The target was the SCAN box domain of mouse zinc finger protein 394. The site considered here was mostly helical, with a few loop residues, and mixed hydrophobic side chains with charged ones.

Target sequence: QNPETSRKQFRQLRYQEVAGPEEALSRLWELCRRWLRPELLSKEQIMELLVLEQFLTILPQELQAYVRDHSPESGEEAAALARTLQRALDRASPQG

The binder began as this antibody Fv: VH: EVQLVQSGAEVKKPGESLKISCKGSGYDFELHKTGWVRQMPGKGLEWMGIILPAASLIRYSPSFQGQVTISADKSITTAYLQWSSLKASDTAMYYCARSESLTSSGFGYWGQGTLVTVSS VL: DIVMTQTPLSSPVTLGQPASISCRSSQSLYYYYTPNRLSWLQQRPGQPPRLLIYKVSNRASGVPDRFSGSGAGTDFTLKISRVEAEDVGVYYCMQDTGRPYTFGGGTKVEIK

A model of the two together, with the target as the first chain:
């Protein structure tokens, strides 16, 4: 199962979907390990993935769509992509 | 009226350098990905790499990393593919292609191709 | 790398009959809420490739409706409902979900 599927399931798990708090916690650990792969990634690499996820989430929808389409591999790449589209939008609509 | 126009066919010898071009027109060149695709005689398509000029983003296929240089000149809306030392095995058709749109996948616009022949 | 496997390698078809081309990826074509990034290209003899289908099922501008794409996950299909003489050529699937972007090996469609 790929890490992106696990990330989605981790973020979308609802308490109603499990039998109780122990199962909820166990499921979240399982999804987190499949997502972040701590046996393969360093602490710094895991932090990079978390920062990238949050960065994408807080972007305005149109910037987010563009950035996701280019499959950025890092926060720096994602920020450069976002800046690129923002400049283009500013040229087309200066008051914005 | 999106157009990608490539430089003409080249006949070269092994060891020579070469830079071929792909001029884009009818769109905002720096905001679209431009990719390079090789097709060896009688063979299929191979992605060589892409450039997104506005983000200074250049990415190579592992098979071509270190073998070619991809670049662009935004002022003349032109992408380049460059070899420092050609080999006979570089004989192929080379296409440039632009993404379908800013947010979609796929290469929707293609240049006419540049035939590169490398022989003694 | 994501390997794209096309079948059949050759598809001889009687004029007016359907053709179906399969493409299978070595792993699911996902990226951050982005659905399958799978395209189909047509290359007629002596011509550059031409985009037919993007994002699995969307026809590119100017592509006749006899071409359709479907699929999800790892299994994708291009269908030509009624093959015409101008459909002769080689068809490639391509993924751009992950770098390196990769093509299938091609399927030659020809009139028998």
């Amino acid at each position: 199962q790929n890490p992106e599927t696990s990330r989605k399931q981790f973020r979308q798990l609802r308490y109603q979907e499990v039998a109780g708090p122990e199962e909820a916690l166990s499921r979240l650990w399982e999804l987190c390990r499949r997502w972040l792969r701590p046996e393969l990634l360093s602490k710094e690499q895991i932090m990079e993935l978390l920062v990238l996820e949050q960065f994408l989430t807080i972007l305005p929808q149109e910037l987010q769509a563009y950035v996701r389409d280019h499959s950025p591999e890092s926060g720096e790449e994602a920020a450069a992509l976002a800046r690129t589209l923002q400049r283009a939008l500013d040229r087309a609509s200066p008051q914005g | 009226e999106v157009q990608l126009v490539q430089s003409g066919a080249e006949v070269k010898k092994p060891g020579e350098s070469l830079k071929i071009s792909c001029k884009g027109s009818g769109y905002d060149f720096e905001l679209h990905k431009t990719g390079w695709v090789r097709q060896m005689p009688g063979k299929g398509l191979e992605w060589m790499g892409i450039i997104l000029p506005a983000a200074s983003l250049i990415r190579y296929s592992p098979s071509f990393q270190g073998q070619v240089t991809i670049s662009a000149d935004k002022s003349i809306t032109t992408a380049y593919l460059q070899w420092s030392s050609l080999k006979a095995s570089d004989t192929a058709m080379y296409y440039c292609a632009r993404s379908e749109s800013l947010t979609s996948s796929g290469f929707g616009y293609w240049g006419q191709g540049t035939l590169v022949t490398v022989s003694s | 790398d994501i390997v794209m496997t096309q079948t059949p390698l050759s598809s001889p078809v009687t004029l007016g009959q359907p053709a179906s081309i399969s493409c299978r990826s070595s792993q699911s074509l996902y990226y951050y809420y982005t659905p399958n990034r799978l395209s189909w290209l047509q290359q007629r003899p002596g011509q550059p490739p031409r985009l037919l289908i993007y994002k699995v099922s969307n026809r590119a501008s100017g592509v006749p409706d006899r071409f359709s794409g479907s699929g999800a996950g790892t299994d994708f299909t291009l269908k030509i409902s009624r093959v015409e003489a101008e459909d002769v050529g080689v068809y490639y699937c391509m993924q751009d979900t992950g770098r390196p972007y990769t093509f299938g090996g091609g399927t030659k469609v020809e009139i028998k």

All structures and binding effects described here were computed, and none was measured. H: and L: mark the binder's heavy and light chains, and residues without a prefix belong to the target. Numbering runs sequentially along each chain and follows no antibody scheme. Each step was made on, and compared with, the best design up to that point, called the reference.

## Step 1: H:Leu31Ile, L:Tyr32Arg and L:Tyr33Phe

The first step combined H:Leu31Ile in CDR-H1 with L:Tyr32Arg and L:Tyr33Phe in CDR-L1. The starting design could not be placed reliably on the target, so the old residues had no assignable contacts. The variant was expected to be a stronger binder and became the reference.

L:Phe33 lay against Arg7, Leu52, Glu53 and Leu56, its backbone hydrogen-bonded to Glu4 and Arg68. H:Ile31 rested on Thr84 and Ala88 and made a backbone hydrogen bond to Tyr66, while L:Arg32 only grazed the target. A ring without a hydroxyl plausibly suited the leucine-lined patch, though no replacement was tested alone.

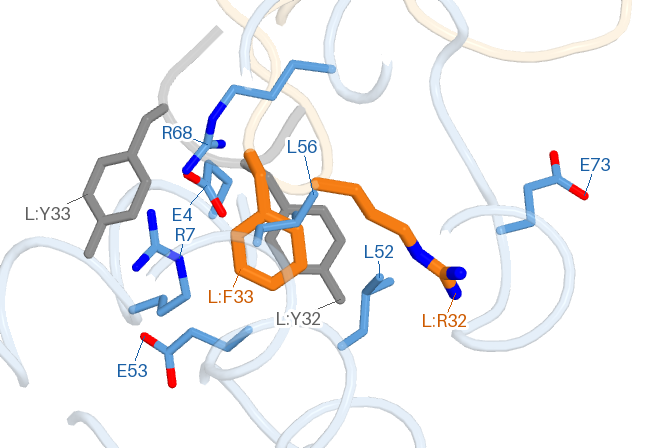
L:Tyr33Phe and L:Tyr32Arg near Glu4, Arg7, Leu52 and Leu56, with the old binder laid onto the new pose, old side chains gray, new ones orange and target residues blue. Each close-up shows one of several predicted models, with close polar atoms joined by dashes; a bond that most other predictions lack is treated as absent in the text.

## Step 2: L:Ser28Gln

L:Ser28Gln lengthened a CDR-L1 residue that touched and hydrogen-bonded to Asn2. The expectation was a slightly stronger binder, and the replacement was kept. The glutamine merely brushed Asn2 and Thr5. Elsewhere, L:Tyr31 and L:Thr34 engaged Ser71 and L:Arg99 lost a salt bridge to Glu77, so the small gain may have come from the loop resettling.

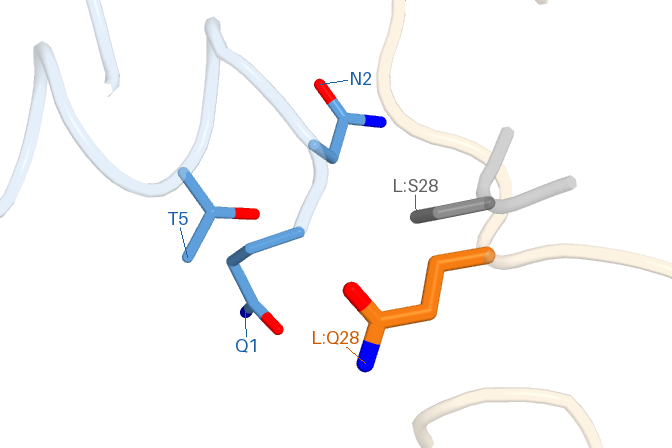
L:Ser28Gln beside Gln1, Asn2 and Thr5.

## Step 3: L:Tyr30Thr

L:Tyr30Thr removed a CDR-L1 ring that leaned on Glu4, at a position whose backbone bonded to Asn2. Expected binding was about the same, and the reference stood. Threonine kept both contacts and added a hydrogen bond to Asn2, suggesting that the ring was dispensable.

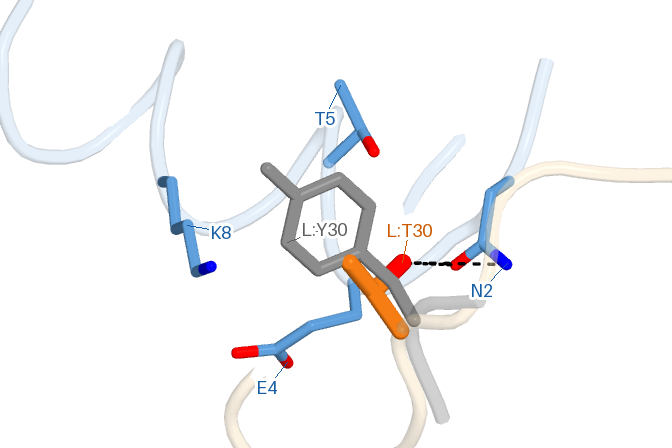
L:Tyr30Thr with Asn2, Glu4, Thr5 and Lys8.

## Step 4: H:Leu102Val

In CDR-H3, H:Leu102Val shortened a side chain lying against Tyr66. This design was expected to be a weaker binder and was dropped. It had no reliable pose to inspect, but the shorter, beta-branched valine may have been unable to reach the tyrosine.

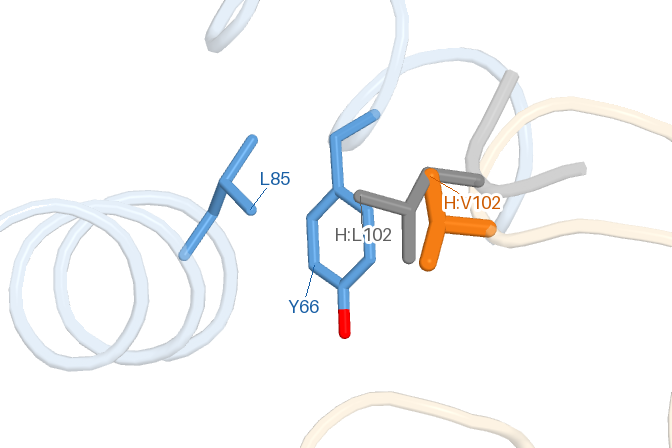
H:Leu102Val with Tyr66 and Leu85.

## Step 5: H:Arg59Tyr

H:Arg59Tyr replaced a CDR-H2 arginine that formed a salt bridge with Glu77. Predicted binding hardly moved, so the arginine stayed. Tyrosine lay against Glu77 and hydrogen-bonded to it, while H:Leu57 reached Glu77 and Leu81. These contacts perhaps made up for the lost charge pair.

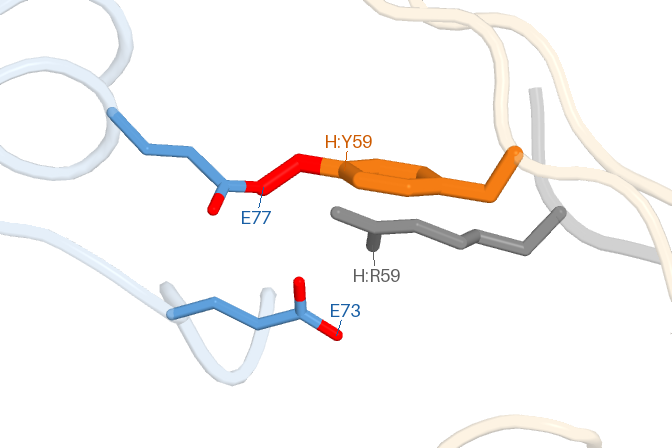
H:Arg59Tyr near Glu73 and Glu77.

## Step 6: H:Lys33Phe and L:Arg37Ser

H:Lys33Phe in CDR-H1 and L:Arg37Ser in CDR-L1 each replaced a salt-bridge partner of Asp69; the lysine also touched His70. The pair was expected to bind about as well as the reference and was not adopted. H:Phe33 met His70 and Leu81, and L:Ser37 made no lasting contact. Either charge pairing at Asp69 was worth little, as is common on exposed surfaces, or new packing offset its loss.

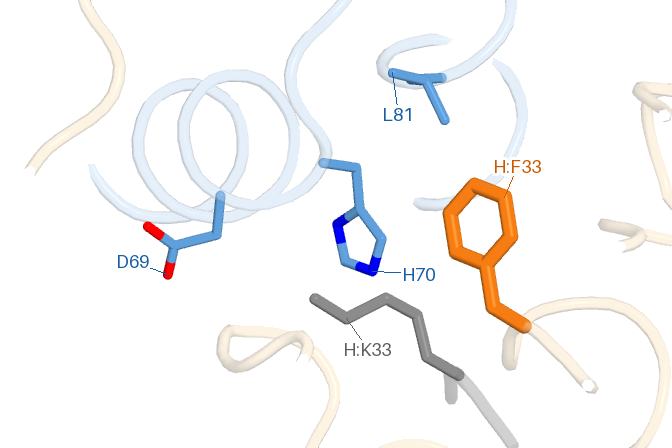
H:Lys33Phe among Asp69, His70 and Leu81.

## Step 7: H:Lys33Ser, L:Arg32Leu and L:Arg37Ser

H:Lys33Ser and L:Arg37Ser removed the same partners of Asp69, and L:Arg32Leu replaced a side chain by then bonded to the Glu73 backbone. Neither a stronger nor a weaker binder was expected, and the reference held. H:Ser33 hydrogen-bonded to His70, while L:Leu32 touched Leu52 and bonded to Glu4 through its backbone. Again the Asp69 salt bridges looked replaceable.

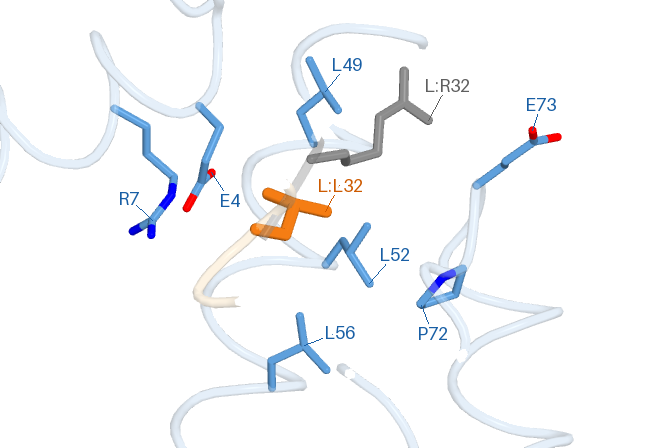
L:Arg32Leu near Glu4, Leu49, Leu52 and Glu73.

## Step 8: H:Asp28Glu

H:Asp28Glu extended the CDR-H1 acid paired with Arg91. It left expected binding essentially unchanged and was not retained. Glutamate preserved the salt bridge and H:Glu30 joined in, although H:Arg59 lost its bridge to Glu77. The flexible Arg91 apparently accommodated either length of acid.

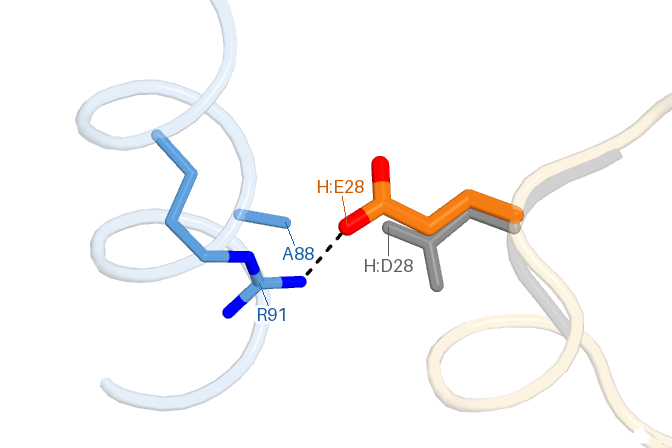
H:Asp28Glu beside Ala88 and Arg91.

## Step 9: L:Arg32Pro and L:Arg37Ser

L:Arg32Pro and L:Arg37Ser replaced the CDR-L1 arginines that held the Glu73 backbone and Asp69, respectively. Together they gave what was expected to be a stronger binder, the new reference.

L:Pro32 sat against Leu49, and L:Ser37 had no stable partner. The heavy chain gained contacts with Glu73 and Glu77, plus a backbone hydrogen bond from H:Ser105 to Asp69. Proline may have stiffened the loop next to L:Phe33. L:Arg37Ser had appeared in two neutral combinations, but neither replacement was isolated, so the gain belonged to the pair.

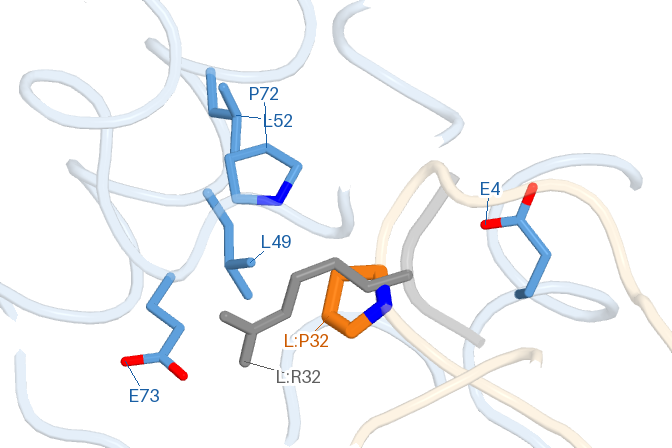
L:Arg32Pro with Glu4, Leu49, Leu52 and Glu73.

## Step 10: H:Ala55Leu

H:Ala55Leu enlarged a CDR-H2 residue that scarcely reached Thr84. On its own, it was expected to make a stronger binder, and it was carried forward. Leucine settled onto Ala80 and Leu81. It probably covered a nonpolar stretch of helix that alanine's methyl group had left exposed.

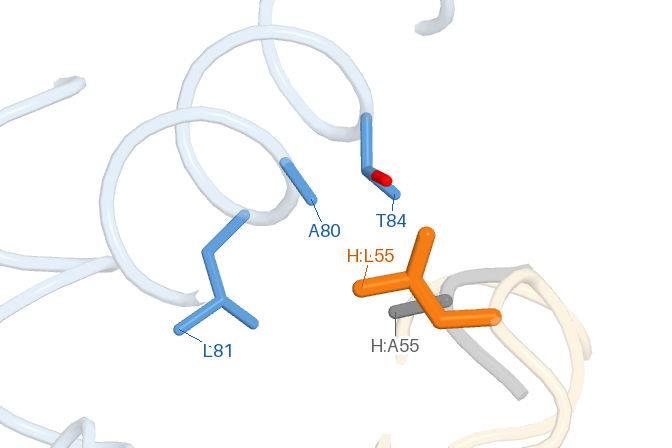
H:Ala55Leu against Ala80, Leu81 and Thr84.

## Step 11: H:Ser105Asn

H:Ser105Asn altered the CDR-H3 residue whose backbone bonded to Asp69. The prediction was level with the reference, and serine remained. Asparagine only skimmed Asp69 and H:Lys33 lost its salt bridge, but CDR-L1 gained hydrogen bonds that may have compensated.

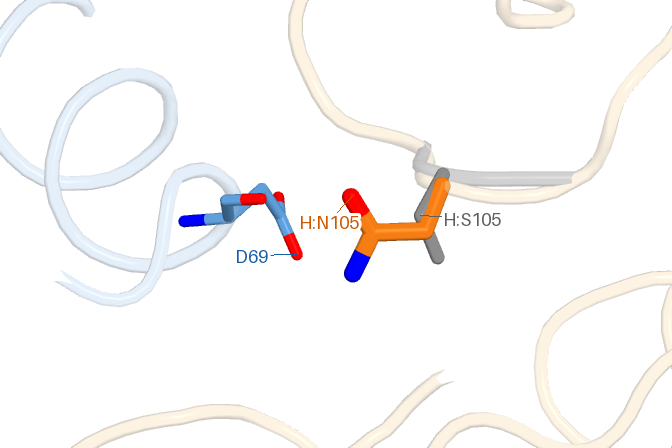
H:Ser105Asn next to Asp69.

## Step 12: L:Tyr31Trp and L:Arg99Asn

L:Tyr31Trp changed a CDR-L1 residue touching Ser71 and bonded to the Pro72 backbone. L:Arg99Asn replaced a CDR-L3 arginine that bonded to the backbones of His70 and Ser71 and paired with Glu73. A slightly weaker binder was expected, and both were set aside.

Tryptophan lay over Ser71 and Glu73 and bonded to the Ser71 and Pro72 backbones. Asparagine kept only the bond to Ser71. Losing arginine's reach and charge may have outweighed anything the larger ring offered.

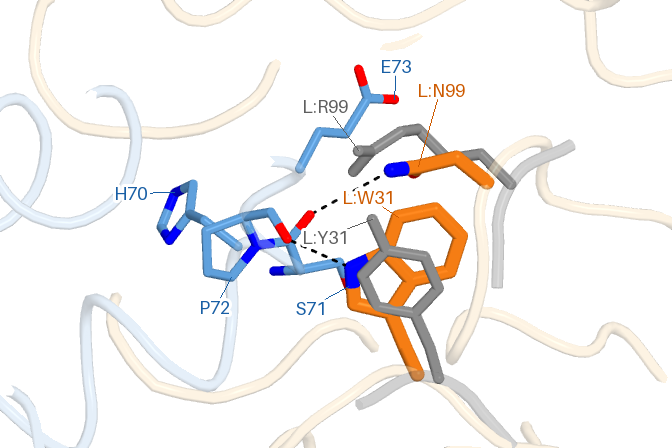
L:Tyr31Trp and L:Arg99Asn along His70, Ser71, Pro72 and Glu73.

## Step 13: H:Leu102Ile and L:Phe33Gln

H:Leu102Ile reshaped the side chain on Tyr66, and L:Phe33Gln replaced the ring lodged among Arg7, Leu49, Leu52, Glu53 and Leu56. The result was expected to be a far weaker binder and was discarded.

The pose shifted. H:Ile102 still touched Tyr66 and also reached Leu85, but L:Gln33 held on to nothing consistently. A polar amide is a poor substitute for a ring among leucines, making it the likelier cause, although the isoleucine could have contributed.

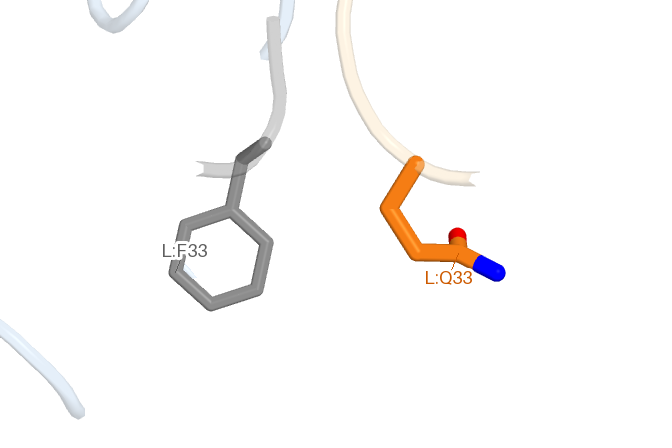
L:Phe33Gln, with the old binder laid onto the new pose and no target residue near enough to draw.

## Step 14: L:Pro35Tyr and L:Arg99His

L:Pro35Tyr replaced a CDR-L1 proline resting on Arg68, while L:Arg99His replaced the arginine holding His70, Ser71 and Glu73. Expected binding fell sharply, so the reference was kept.

Tyrosine touched Ala65 and Arg68 and bonded to the Gln64 and Ala65 backbones, whereas histidine hardly reached His70 and Ser71. The Fv moved and CDR-H1 lost contacts. Added bulk, lost loop rigidity or the missing salt bridge could each have been responsible.

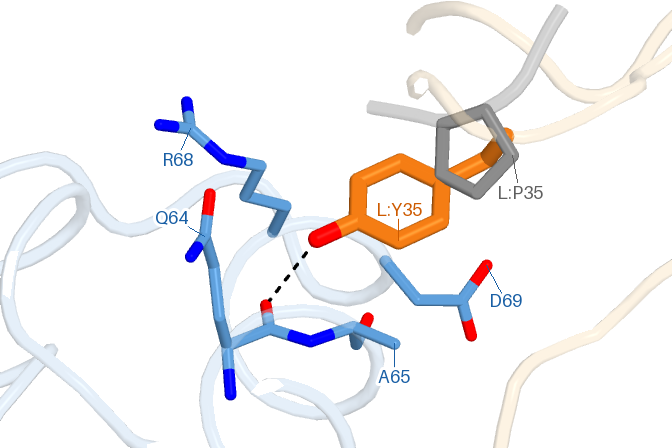
L:Pro35Tyr near Gln64, Ala65, Arg68 and Asp69, with the old binder laid onto the new pose.

## Step 15: H:Lys33Asp and L:Tyr30Ile

H:Lys33Asp reversed the charge facing Asp69 and His70, and L:Tyr30Ile replaced a ring then touching Pro3. The variant was expected to be a comparable binder and went no further. Aspartate hydrogen-bonded to His70, and isoleucine contacted Asn2 and Glu4. Tolerance of even an acid suggested that this heavy-chain position did not need a positive charge.

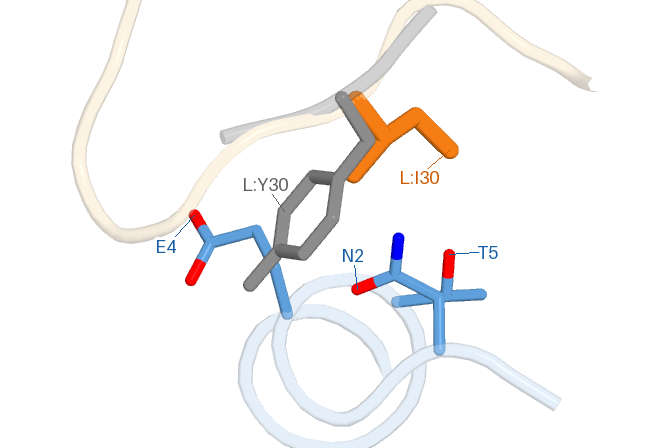
L:Tyr30Ile beside Asn2, Glu4 and Thr5, with the old binder laid onto the new pose.

## Step 16: H:Leu57Ile, H:Thr103Asp and H:Ser104Asn

H:Leu57Ile changed a CDR-H2 contact with Glu77. In CDR-H3, H:Thr103Asp changed one with Ala65, and H:Ser104Asn a glancing one with Asp69. The three were expected to yield a weaker binder and were not taken forward. Each new residue kept its predecessor's contact, so the contacts did not explain the loss. One possibility was the cost of setting a carboxylate against nonpolar Ala65, near acidic Asp69.

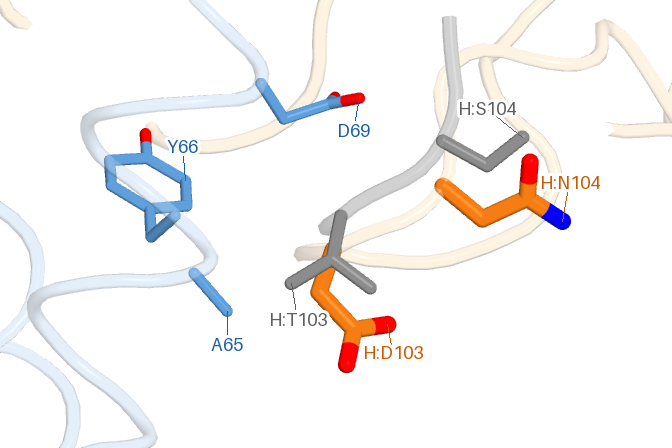
H:Thr103Asp and H:Ser104Asn with Ala65, Tyr66 and Asp69.

## Step 17: L:Arg99Asn

L:Arg99Asn was now made alone, removing the arginine that spanned the His70 and Ser71 backbones and Glu73. A weaker binder was expected, and arginine stayed. Asparagine found no persistent contact. H:Arg59 took over bonds to those backbones, evidently without making up the difference. This supported the inference that the target's loop suited a long, positive hydrogen-bond donor from CDR-L3.

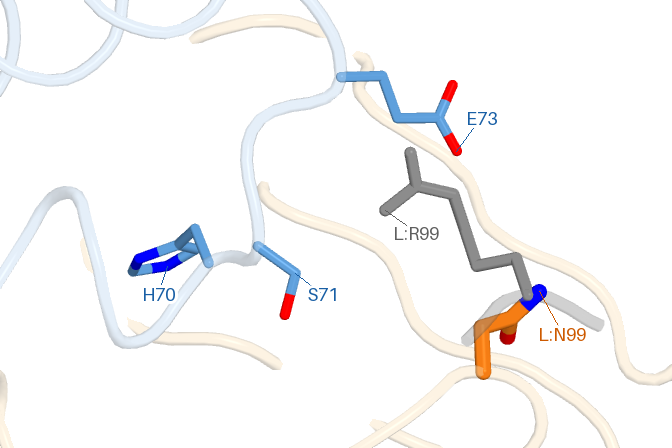
L:Arg99Asn opposite His70, Ser71 and Glu73.

## Step 18: H:Ser104Asn and L:Tyr30Ser

H:Ser104Asn, at the fringe of Asp69, was paired with L:Tyr30Ser, which removed the ring on Pro3. This design was expected to be a stronger binder and took over as the reference.

H:Asn104 remained marginal, L:Ser30 hydrogen-bonded to Asn2, and the L:Phe33 backbone regained its bond to Glu4, while CDR-L1 contacts with Leu49 were lost. A small polar residue may have let the loop fit the target's N-terminus better. However, threonine had bonded to Asn2 without benefit in step 3, so the explanation was incomplete and neither replacement could take sole credit.

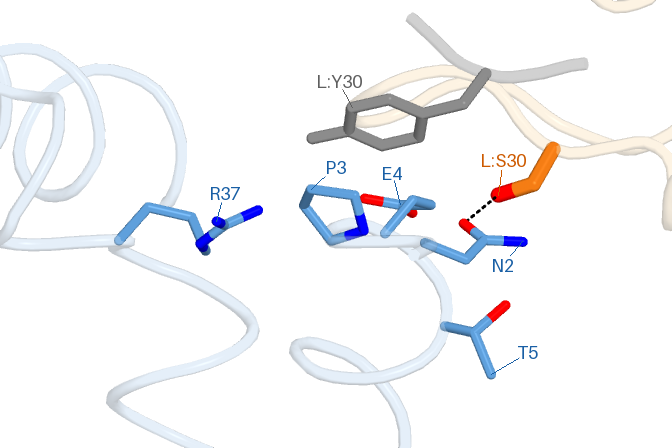
L:Tyr30Ser near Asn2, Pro3, Glu4 and Thr5.

## Step 19: H:Arg59Lys

H:Arg59Lys exchanged the arginine now bridging Glu73 and Glu77 for another base. No real change in binding was expected, and the reference remained. Lysine kept both salt bridges, suggesting that the guanidinium group itself was unnecessary.

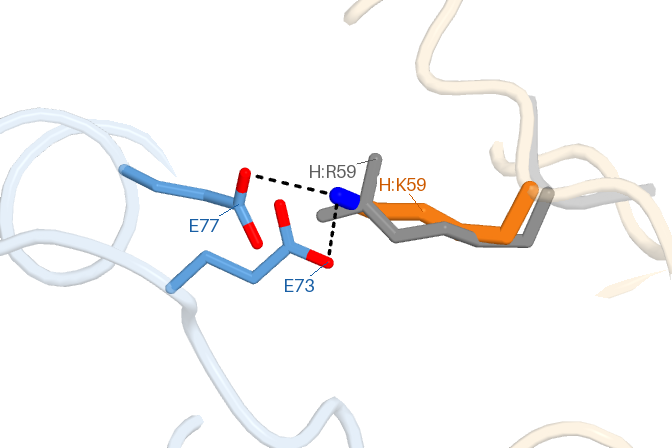
H:Arg59Lys with Glu73 and Glu77.

## The best design

The design from step 18 was the best overall. It had a confidently predicted interface and was expected to be a far stronger binder than the start. It carried H:Leu31Ile, H:Ala55Leu, H:Ser104Asn, L:Ser28Gln, L:Tyr30Ser, L:Tyr32Pro, L:Tyr33Phe and L:Arg37Ser.

Final sequence: VH: EVQLVQSGAEVKKPGESLKISCKGSGYDFEIHKTGWVRQMPGKGLEWMGIILPALSLIRYSPSFQGQVTISADKSITTAYLQWSSLKASDTAMYYCARSESLTNSGFGYWGQGTLVTVSS VL: DIVMTQTPLSSPVTLGQPASISCRSSQQLSYPFTPNSLSWLQQRPGQPPRLLIYKVSNRASGVPDRFSGSGAGTDFTLKISRVEAEDVGVYYCMQDTGRPYTFGGGTKVEIK

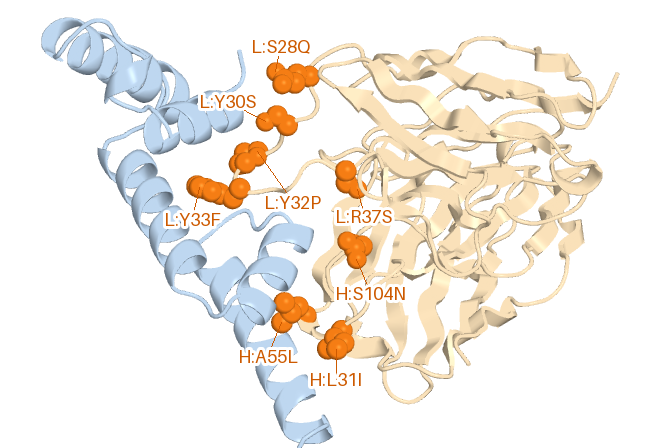
The whole final complex, with the target pale blue, the binder pale orange and side chains that differ from the start as orange spheres.

## What this target wanted

The predictions favored hydrophobic side chains on the helices: L:Phe33 against Leu52 and Leu56, H:Leu55 on Ala80 and Leu81, H:Leu102 on Tyr66, and H:Ile31 on Thr84 and Ala88. Single replacements supported the two binder leucines, while the evidence for the others came from combinations. They also favored a CDR-L1 with small or rigid residues around the phenylalanine, namely L:Ser30, L:Pro32, L:Pro35 and L:Ser37.

Among charged residues, the clearest preference was for L:Arg99, reaching Glu73 and the neighboring backbone. Other salt bridges were more forgiving. H:Asp28 could be glutamate, H:Arg59 could be lysine or tyrosine, and H:Lys33 gave way to aromatic, polar or acidic residues in neutral combinations.

The predictions disfavored shortening H:Leu102 or L:Arg99, as well as the combination that put an acid against Ala65. The largest expected losses came from the pairs that made L:Phe33 polar or put a bulky ring in place of L:Pro35, both of which moved the binder from its pose.